# Side-chain swaps in a minibinder against LppV

The target is the lipoprotein LppV from Mycobacteriaceae.

Target sequence: MWRLAISALLVLALTGCGPMFESEYTGRADGDHGHGTPGELGELLNRRDAEDVLADRDRMITEITTELTRIVPGSEWLPNRKASETPCGDFGSTRGRSYISRHYTSKVPVPAELWDEASQAVIDIAARYGYTDVISHTENPSDDHAKDLVIEDGEGGRLAFGSMVAASMYVGTGCYLTAEDKRKAREAAPK

Starting minibinder: EEEFFEKLARLMEEAYKKGKLDEMYEEAEELAEKYFKKNGISEDALQDFYRRLYYFYFVLENR

All structures and outcomes here are computed, not measured by experiment.

## Trial 1

Q: Does the binder swap Gln47His leave the target bound more firmly than the starting design, our first baseline, does?

A: No, far less firmly, the prediction says. Gln47, on the binder's third helix, hydrogen-bonds to target His103 and lies against Ile100 and Tyr170. The variant has no reliable placement, so whether histidine could take over those contacts is unclear.

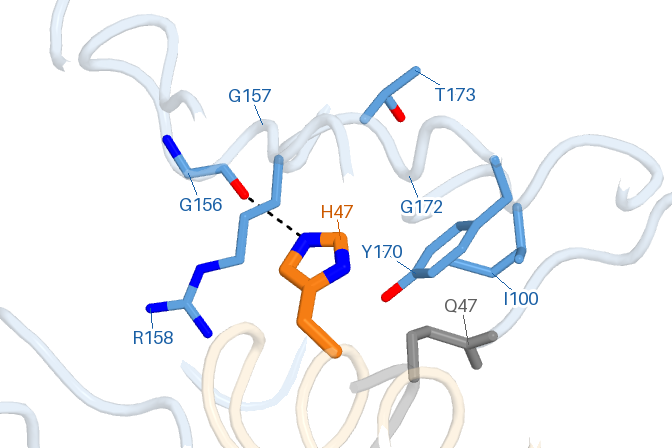
Gln47His near target Ile100 and Tyr170, with the old side chain gray, the new one orange and target residues blue. The close-ups each come from a single predicted structure, whose polar contacts are dashed; only those that persist from model to model count as bonds in the text.

## Trial 2

Q: What does Tyr54Phe do to the interaction with the target?

A: It greatly loosens the predicted interaction. Tyr54, on the third helix, rests against target Thr105, and the variant cannot be positioned with confidence. Only a hydroxyl is removed, suggesting that this polar tip matters, though no hydrogen bond explains why.

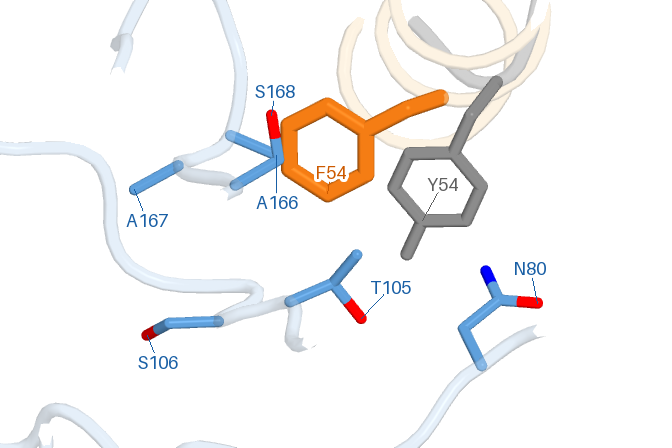
Tyr54Phe, overlaid near target Thr105 and Ala166.

## Trial 3

Q: Is binding stronger or weaker with Tyr55Arg and Phe58Ser?

A: Much weaker, as computed. On the third helix, Tyr55 hydrogen-bonds to target Ser168 and the Gly162 backbone while covering the loop from Met164 to Ala166. Phe58 touches target Lys107, Val165 and Ala166. No dependable complex forms with both rings gone, and neither swap can be singled out.

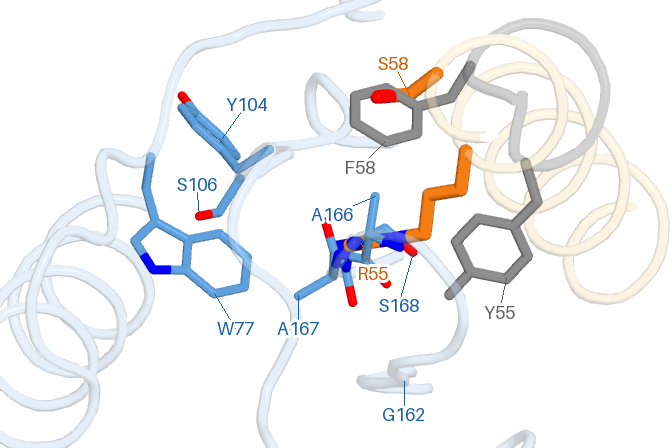
Tyr55Arg and Phe58Ser, overlaid near target Gly162, Ala166 and Ser168.

## Trial 4

Q: Does Leu8Arg hold the target more firmly than the baseline does?

A: No, it is predicted to hold far less firmly. Leu8, on the first helix, meets Leu9 in the target's greasy N-terminal stretch. The variant's placement is uncertain, but a charge may suit that environment poorly or disturb the binder's own packing.

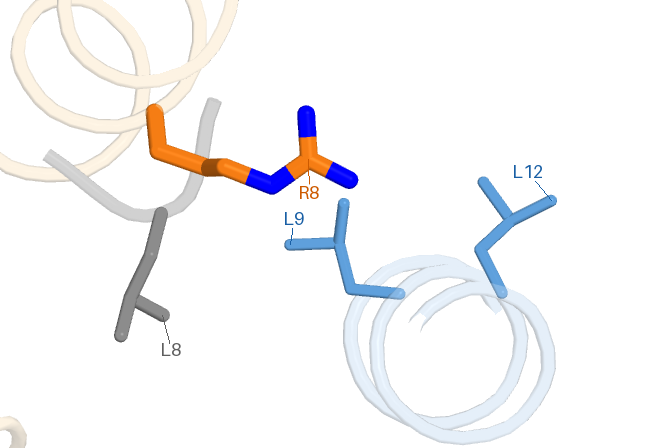
Leu8Arg, overlaid near target Leu9 and Leu12.

## Trial 5

Q: How do Glu27Tyr and Tyr55Phe affect the interaction?

A: They loosen it sharply in the model, leaving no trustworthy arrangement. Glu27, on the second helix, lies against target Arg3. Phenylalanine at 55 lacks the hydroxyl needed to bond with target Gly162 and Ser168, a plausible cause that the paired swap leaves unproven.

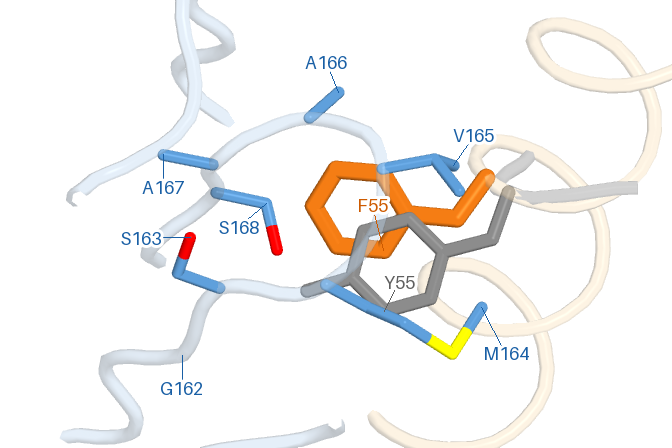
Tyr55Phe, overlaid near target Gly162 and Ser168.

## Trial 6

Q: Stronger or weaker: which describes binding with Glu43Met and Tyr54Asn?

A: Weaker, by prediction. Glu43, early in the third helix, sits against target Thr86 and Ile100, while Tyr54 meets Thr105. Asparagine is polar but lacks tyrosine's reach and flat ring. That may contribute, although there is no reliable complex to inspect and Met43 could share the blame.

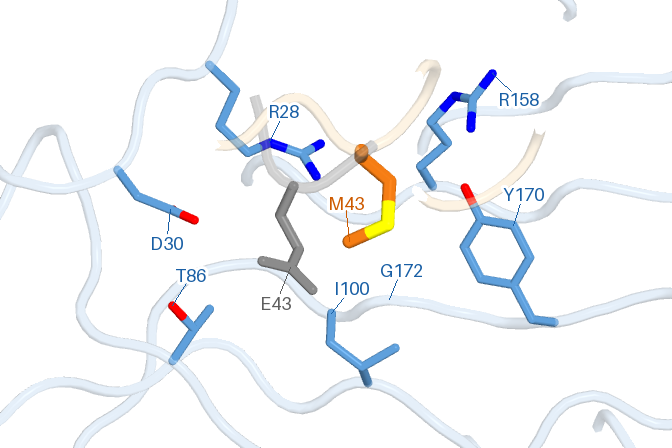
Glu43Met, overlaid near target Thr86 and Ile100.

## Trial 7

Q: Do Asp44Ala and Phe58Glu give a firmer hold on the target?

A: Yes, a firmer one is predicted, and this becomes the baseline. Ala44, on the third helix, touches target Arg158 as aspartate did. Glu58 keeps target Ala166 but loses phenylalanine's contacts with Lys107 and Val165.

Elsewhere, binder Phe4, Glu23 and Ile41 pick up target Leu10, Trp2 and Phe21, respectively, while binder Asp48 loses its hydrogen bond to target Tyr170. Neither swap clearly explains the gain, but a ring at 58 appears dispensable.

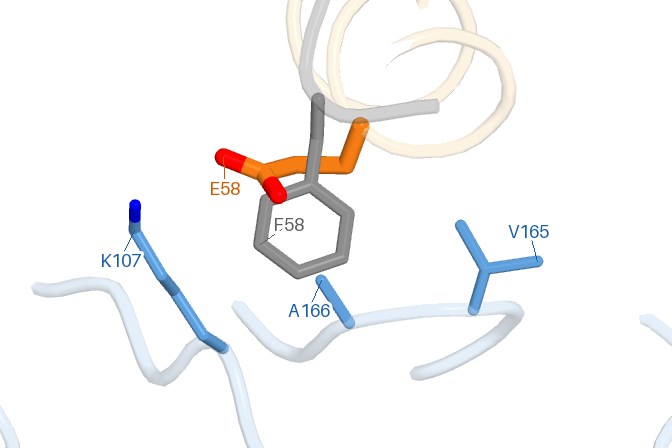
Phe58Glu beside target Lys107, Val165 and Ala166.

## Trial 8

Q: What do Ala15Arg and Tyr35Arg do to the interaction?

A: They loosen the modelled interaction. Ala15, on the first helix, grazes target Trp2, whereas Arg15 finds no lasting partner. On the second helix, Tyr35's packing against target Leu10 and Leu14 gives way to an Arg35 salt bridge with target Glu22. The binder sits differently, and the new charge pair may not repay the lost hydrophobic contact.

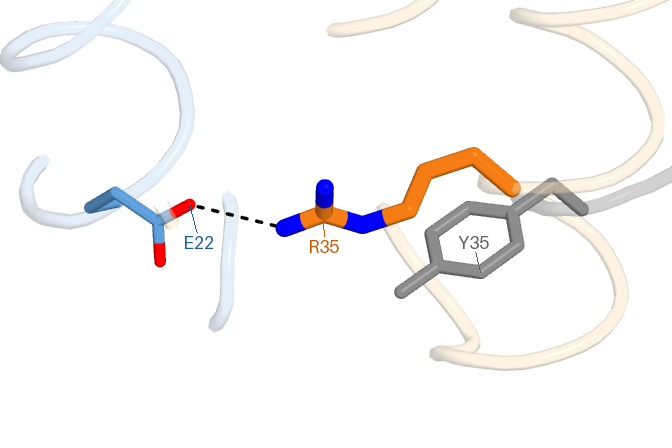
Tyr35Arg, overlaid near target Glu22.

## Trial 9

Q: With Glu29Arg and Tyr35Phe, is binding stronger or weaker?

A: It is expected to be far weaker, with no convincing placement. Glu29, on the second helix, forms a salt bridge with target Arg81, so reversing its charge could turn attraction into repulsion. Phe35 should still suit target Leu10 and Leu14, making Arg29 the likelier cause, though it is not tested alone.

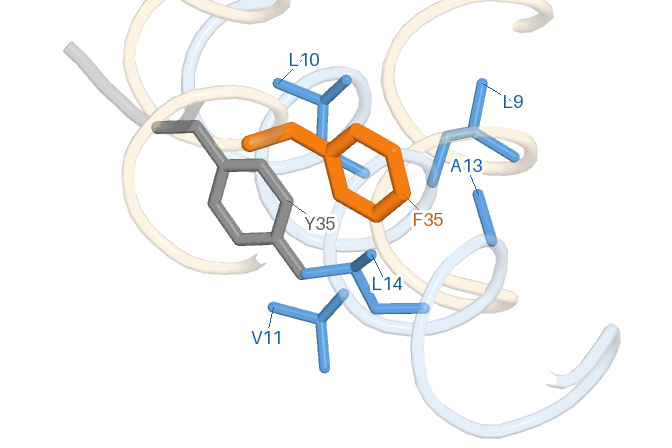
Tyr35Phe, overlaid near target Leu10 and Leu14.

## Trial 10

Q: Is the target bound more firmly after Val59Glu?

A: Yes, more firmly in the prediction, and the swap joins the baseline. Val59, late in the third helix, lies against target Val165, which glutamate only brushes. The binder shifts, restoring the bond from its Asp48 to target Tyr170, while its Phe4 and Leu11 lose some contacts with the target's N-terminal stretch. The benefit may come from this repositioning, since Glu59 gains no partner.

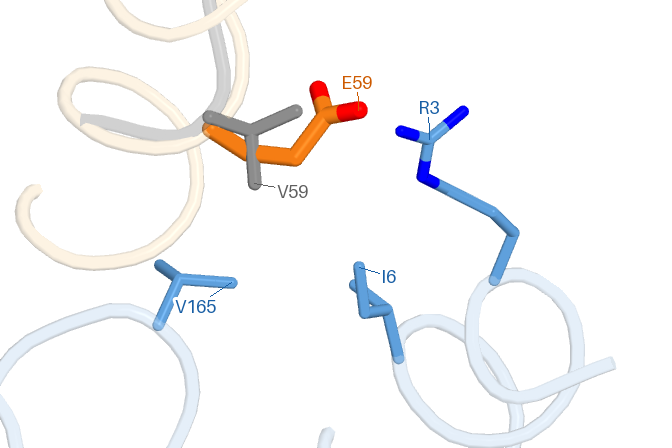
Val59Glu, overlaid near target Arg3, Ile6 and Val165.

## Trial 11

Q: What happens to the interaction with Glu2Gln and Tyr50Lys?

A: It loosens greatly, as computed, and no reliable complex emerges. Glu2, on the first helix, has no consistent target partner. Tyr50, on the third, both lies against and hydrogen-bonds to target Arg81. Lysine would replace that ring with a positive charge beside another, which is the more probable problem.

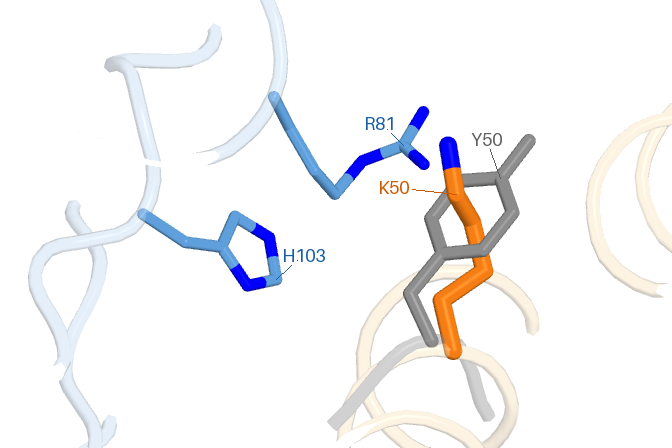
Tyr50Lys, overlaid near target Arg81 and His103.

## Trial 12

Q: Do Tyr25Lys and Tyr54Phe make binding stronger or weaker?

A: Much weaker, the model suggests. Tyr25, on the second helix, only skims target Asn80, while Tyr54 now contacts target Thr105 and Ala166. The variant has no dependable placement. This echoes Tyr54Phe alone, though Lys25 may add to the loss.

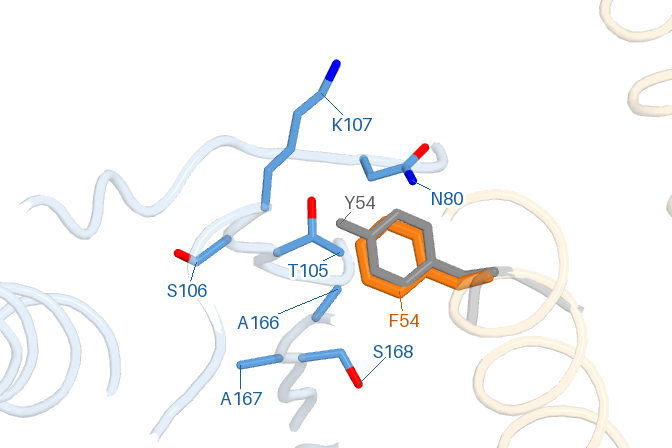
Tyr54Phe, overlaid near target Thr105, Ala166 and Ser168.

## Trial 13

Q: Do Ala44Phe and Glu61Ala grip the target more firmly than the baseline does?

A: Yes, the predicted grip is firmer, and both swaps carry forward. Ala44 touches only target Arg158. With a shift of the binder, Phe44 also reaches target Ile100 and Gly172, and its backbone hydrogen-bonds to target Tyr170. Position 61, near the binder's end, has no regular contact either way. The larger hydrophobic side chain at 44 probably helps by covering more of the target's sheet, though it is not tested separately.

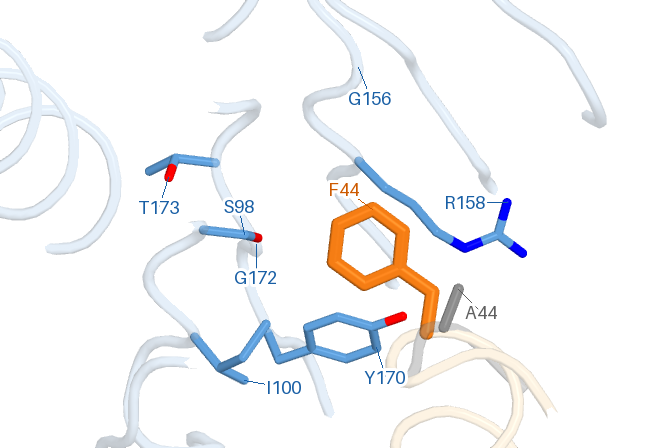
Ala44Phe among target Ile100, Arg158, Tyr170 and Gly172.

## Trial 14

Q: What does Lys37His do to the interaction?

A: Nothing notable; the predicted interaction holds and the baseline stays. Neither side chain at this second-helix position keeps contact with the target, which probably explains the indifference.

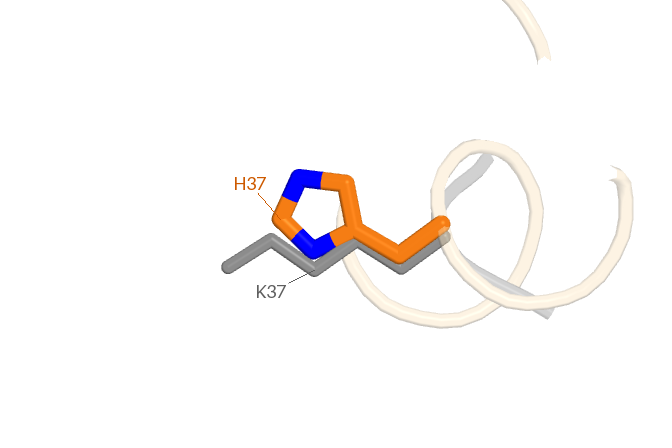
Lys37His, with no target residue close enough to draw.

## Trial 15

Q: Which word fits binding with Phe44Met and Arg51Ser: stronger or weaker?

A: Weaker, in the model. Met44 keeps all of phenylalanine's partners. Arg51, midway along the third helix, forms a salt bridge with target Asp148, hydrogen-bonds to Ser168 and lies against His103, Ala160 and Tyr170. Short, uncharged serine retains only glancing contacts. That loss likely drives the decline, despite a new contact between binder Tyr55 and target Ser163.

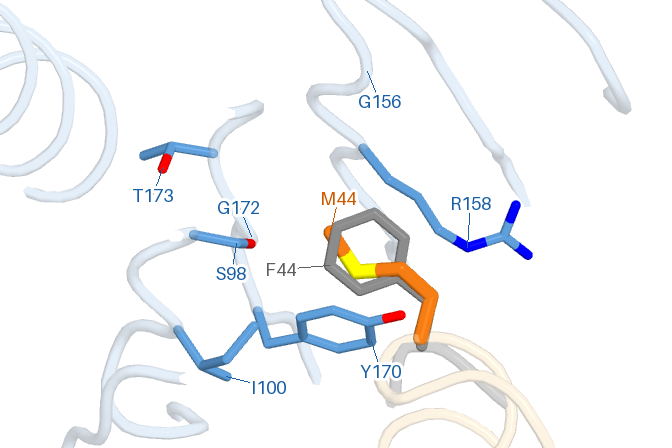
Phe44Met among target Ile100, Arg158 and Gly172.

## Trial 16

Q: Do Lys37His and Gln47His leave the target more firmly bound?

A: No, about as firmly by prediction, so the baseline stays. His37 remains out of contact. His47 preserves glutamine's hydrogen bond to target His103 and its packing against Ile100 and Tyr170, and also lies against His103. Binder Tyr55 again picks up target Ser163. Gln47His is very costly in the starting design, so its effect seems to depend on the surrounding sequence.

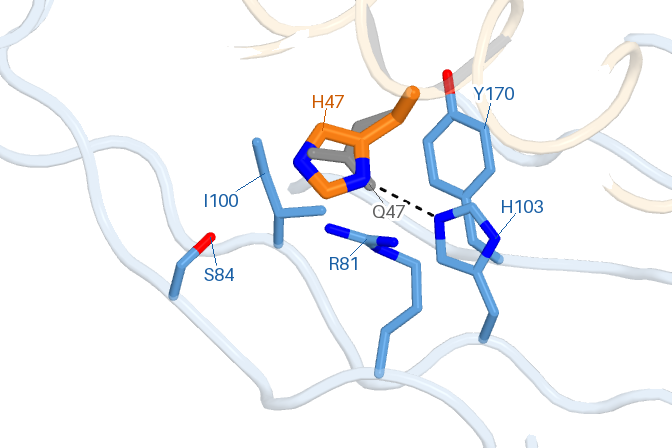
Gln47His, overlaid near target Ile100, His103 and Tyr170.

## Trial 17

Q: How do Tyr25Lys and Tyr54Phe affect the current baseline's interaction?

A: They greatly loosen the computed interaction. Position 25 trades a faint contact with target Asn80 for one with Trp2. Phe54 keeps target Thr105 and Ala166 but exchanges Ser168 for Ala167.

The binder shifts, and its Glu13 and Tyr16 reach target residues 144 to 146. However, it loses the Glu29 salt bridge to target Arg81, the Arg51 bond to target Ser168 and the Tyr55 bond to target Gly162. Tyr54's hydroxyl may help seat the helix, although Lys25 could also contribute.

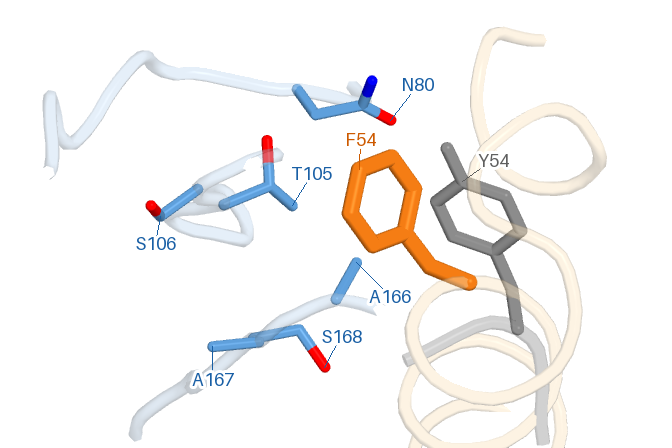
Tyr54Phe, overlaid near target Thr105, Ala167 and Ser168.

## The best design and what the target favors

The design from trial 13 is the best overall, carrying Asp44Phe, Phe58Glu, Val59Glu and Glu61Ala. Its interface is modelled with confidence, and it is predicted to bind far better than the start.

Final sequence: EEEFFEKLARLMEEAYKKGKLDEMYEEAEELAEKYFKKNGISEFALQDFYRRLYYFYEELANR

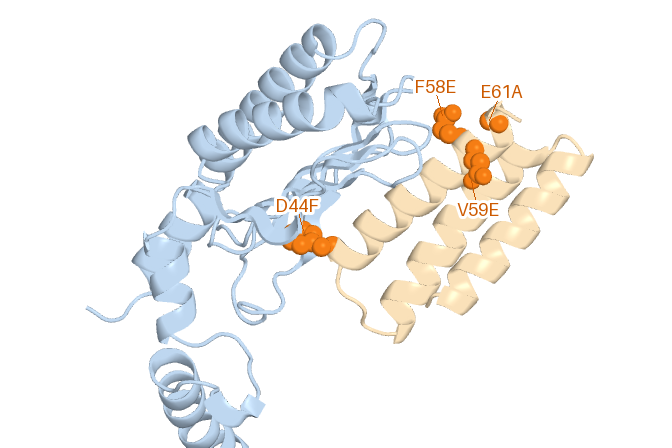
The final complex, with the target pale blue, the binder pale orange and side chains that differ from the start as orange spheres.

The predictions favor an interface carried by the binder's third helix, laid across the target's strands. Position 44 suits a large hydrophobic side chain over target Ile100, Arg158 and Gly172, with Glu43 alongside at target Thr86. Position 47 suits a hydrogen-bonding partner for target His103, with glutamine more dependable than histidine.

They also favor matched charges: binder Glu29 with target Arg81, binder Asp48 with target Arg158, and binder Arg51 with target Asp148. Tyrosines supply both rings and polar tips, with Tyr50 at target Arg81, Tyr54 at target Thr105, and Tyr55 at target Gly162 and Ser168. Glutamate suits binder positions 58 and 59, with Glu58 ending up against target Lys107 and Ala166.

The predictions argue against removing Tyr54's hydroxyl or putting arginine at binder position 8. Paired swaps also suggest avoiding positive charges facing target Arg81, a short side chain at binder position 51, and replacements for binder Tyr35 or Tyr55.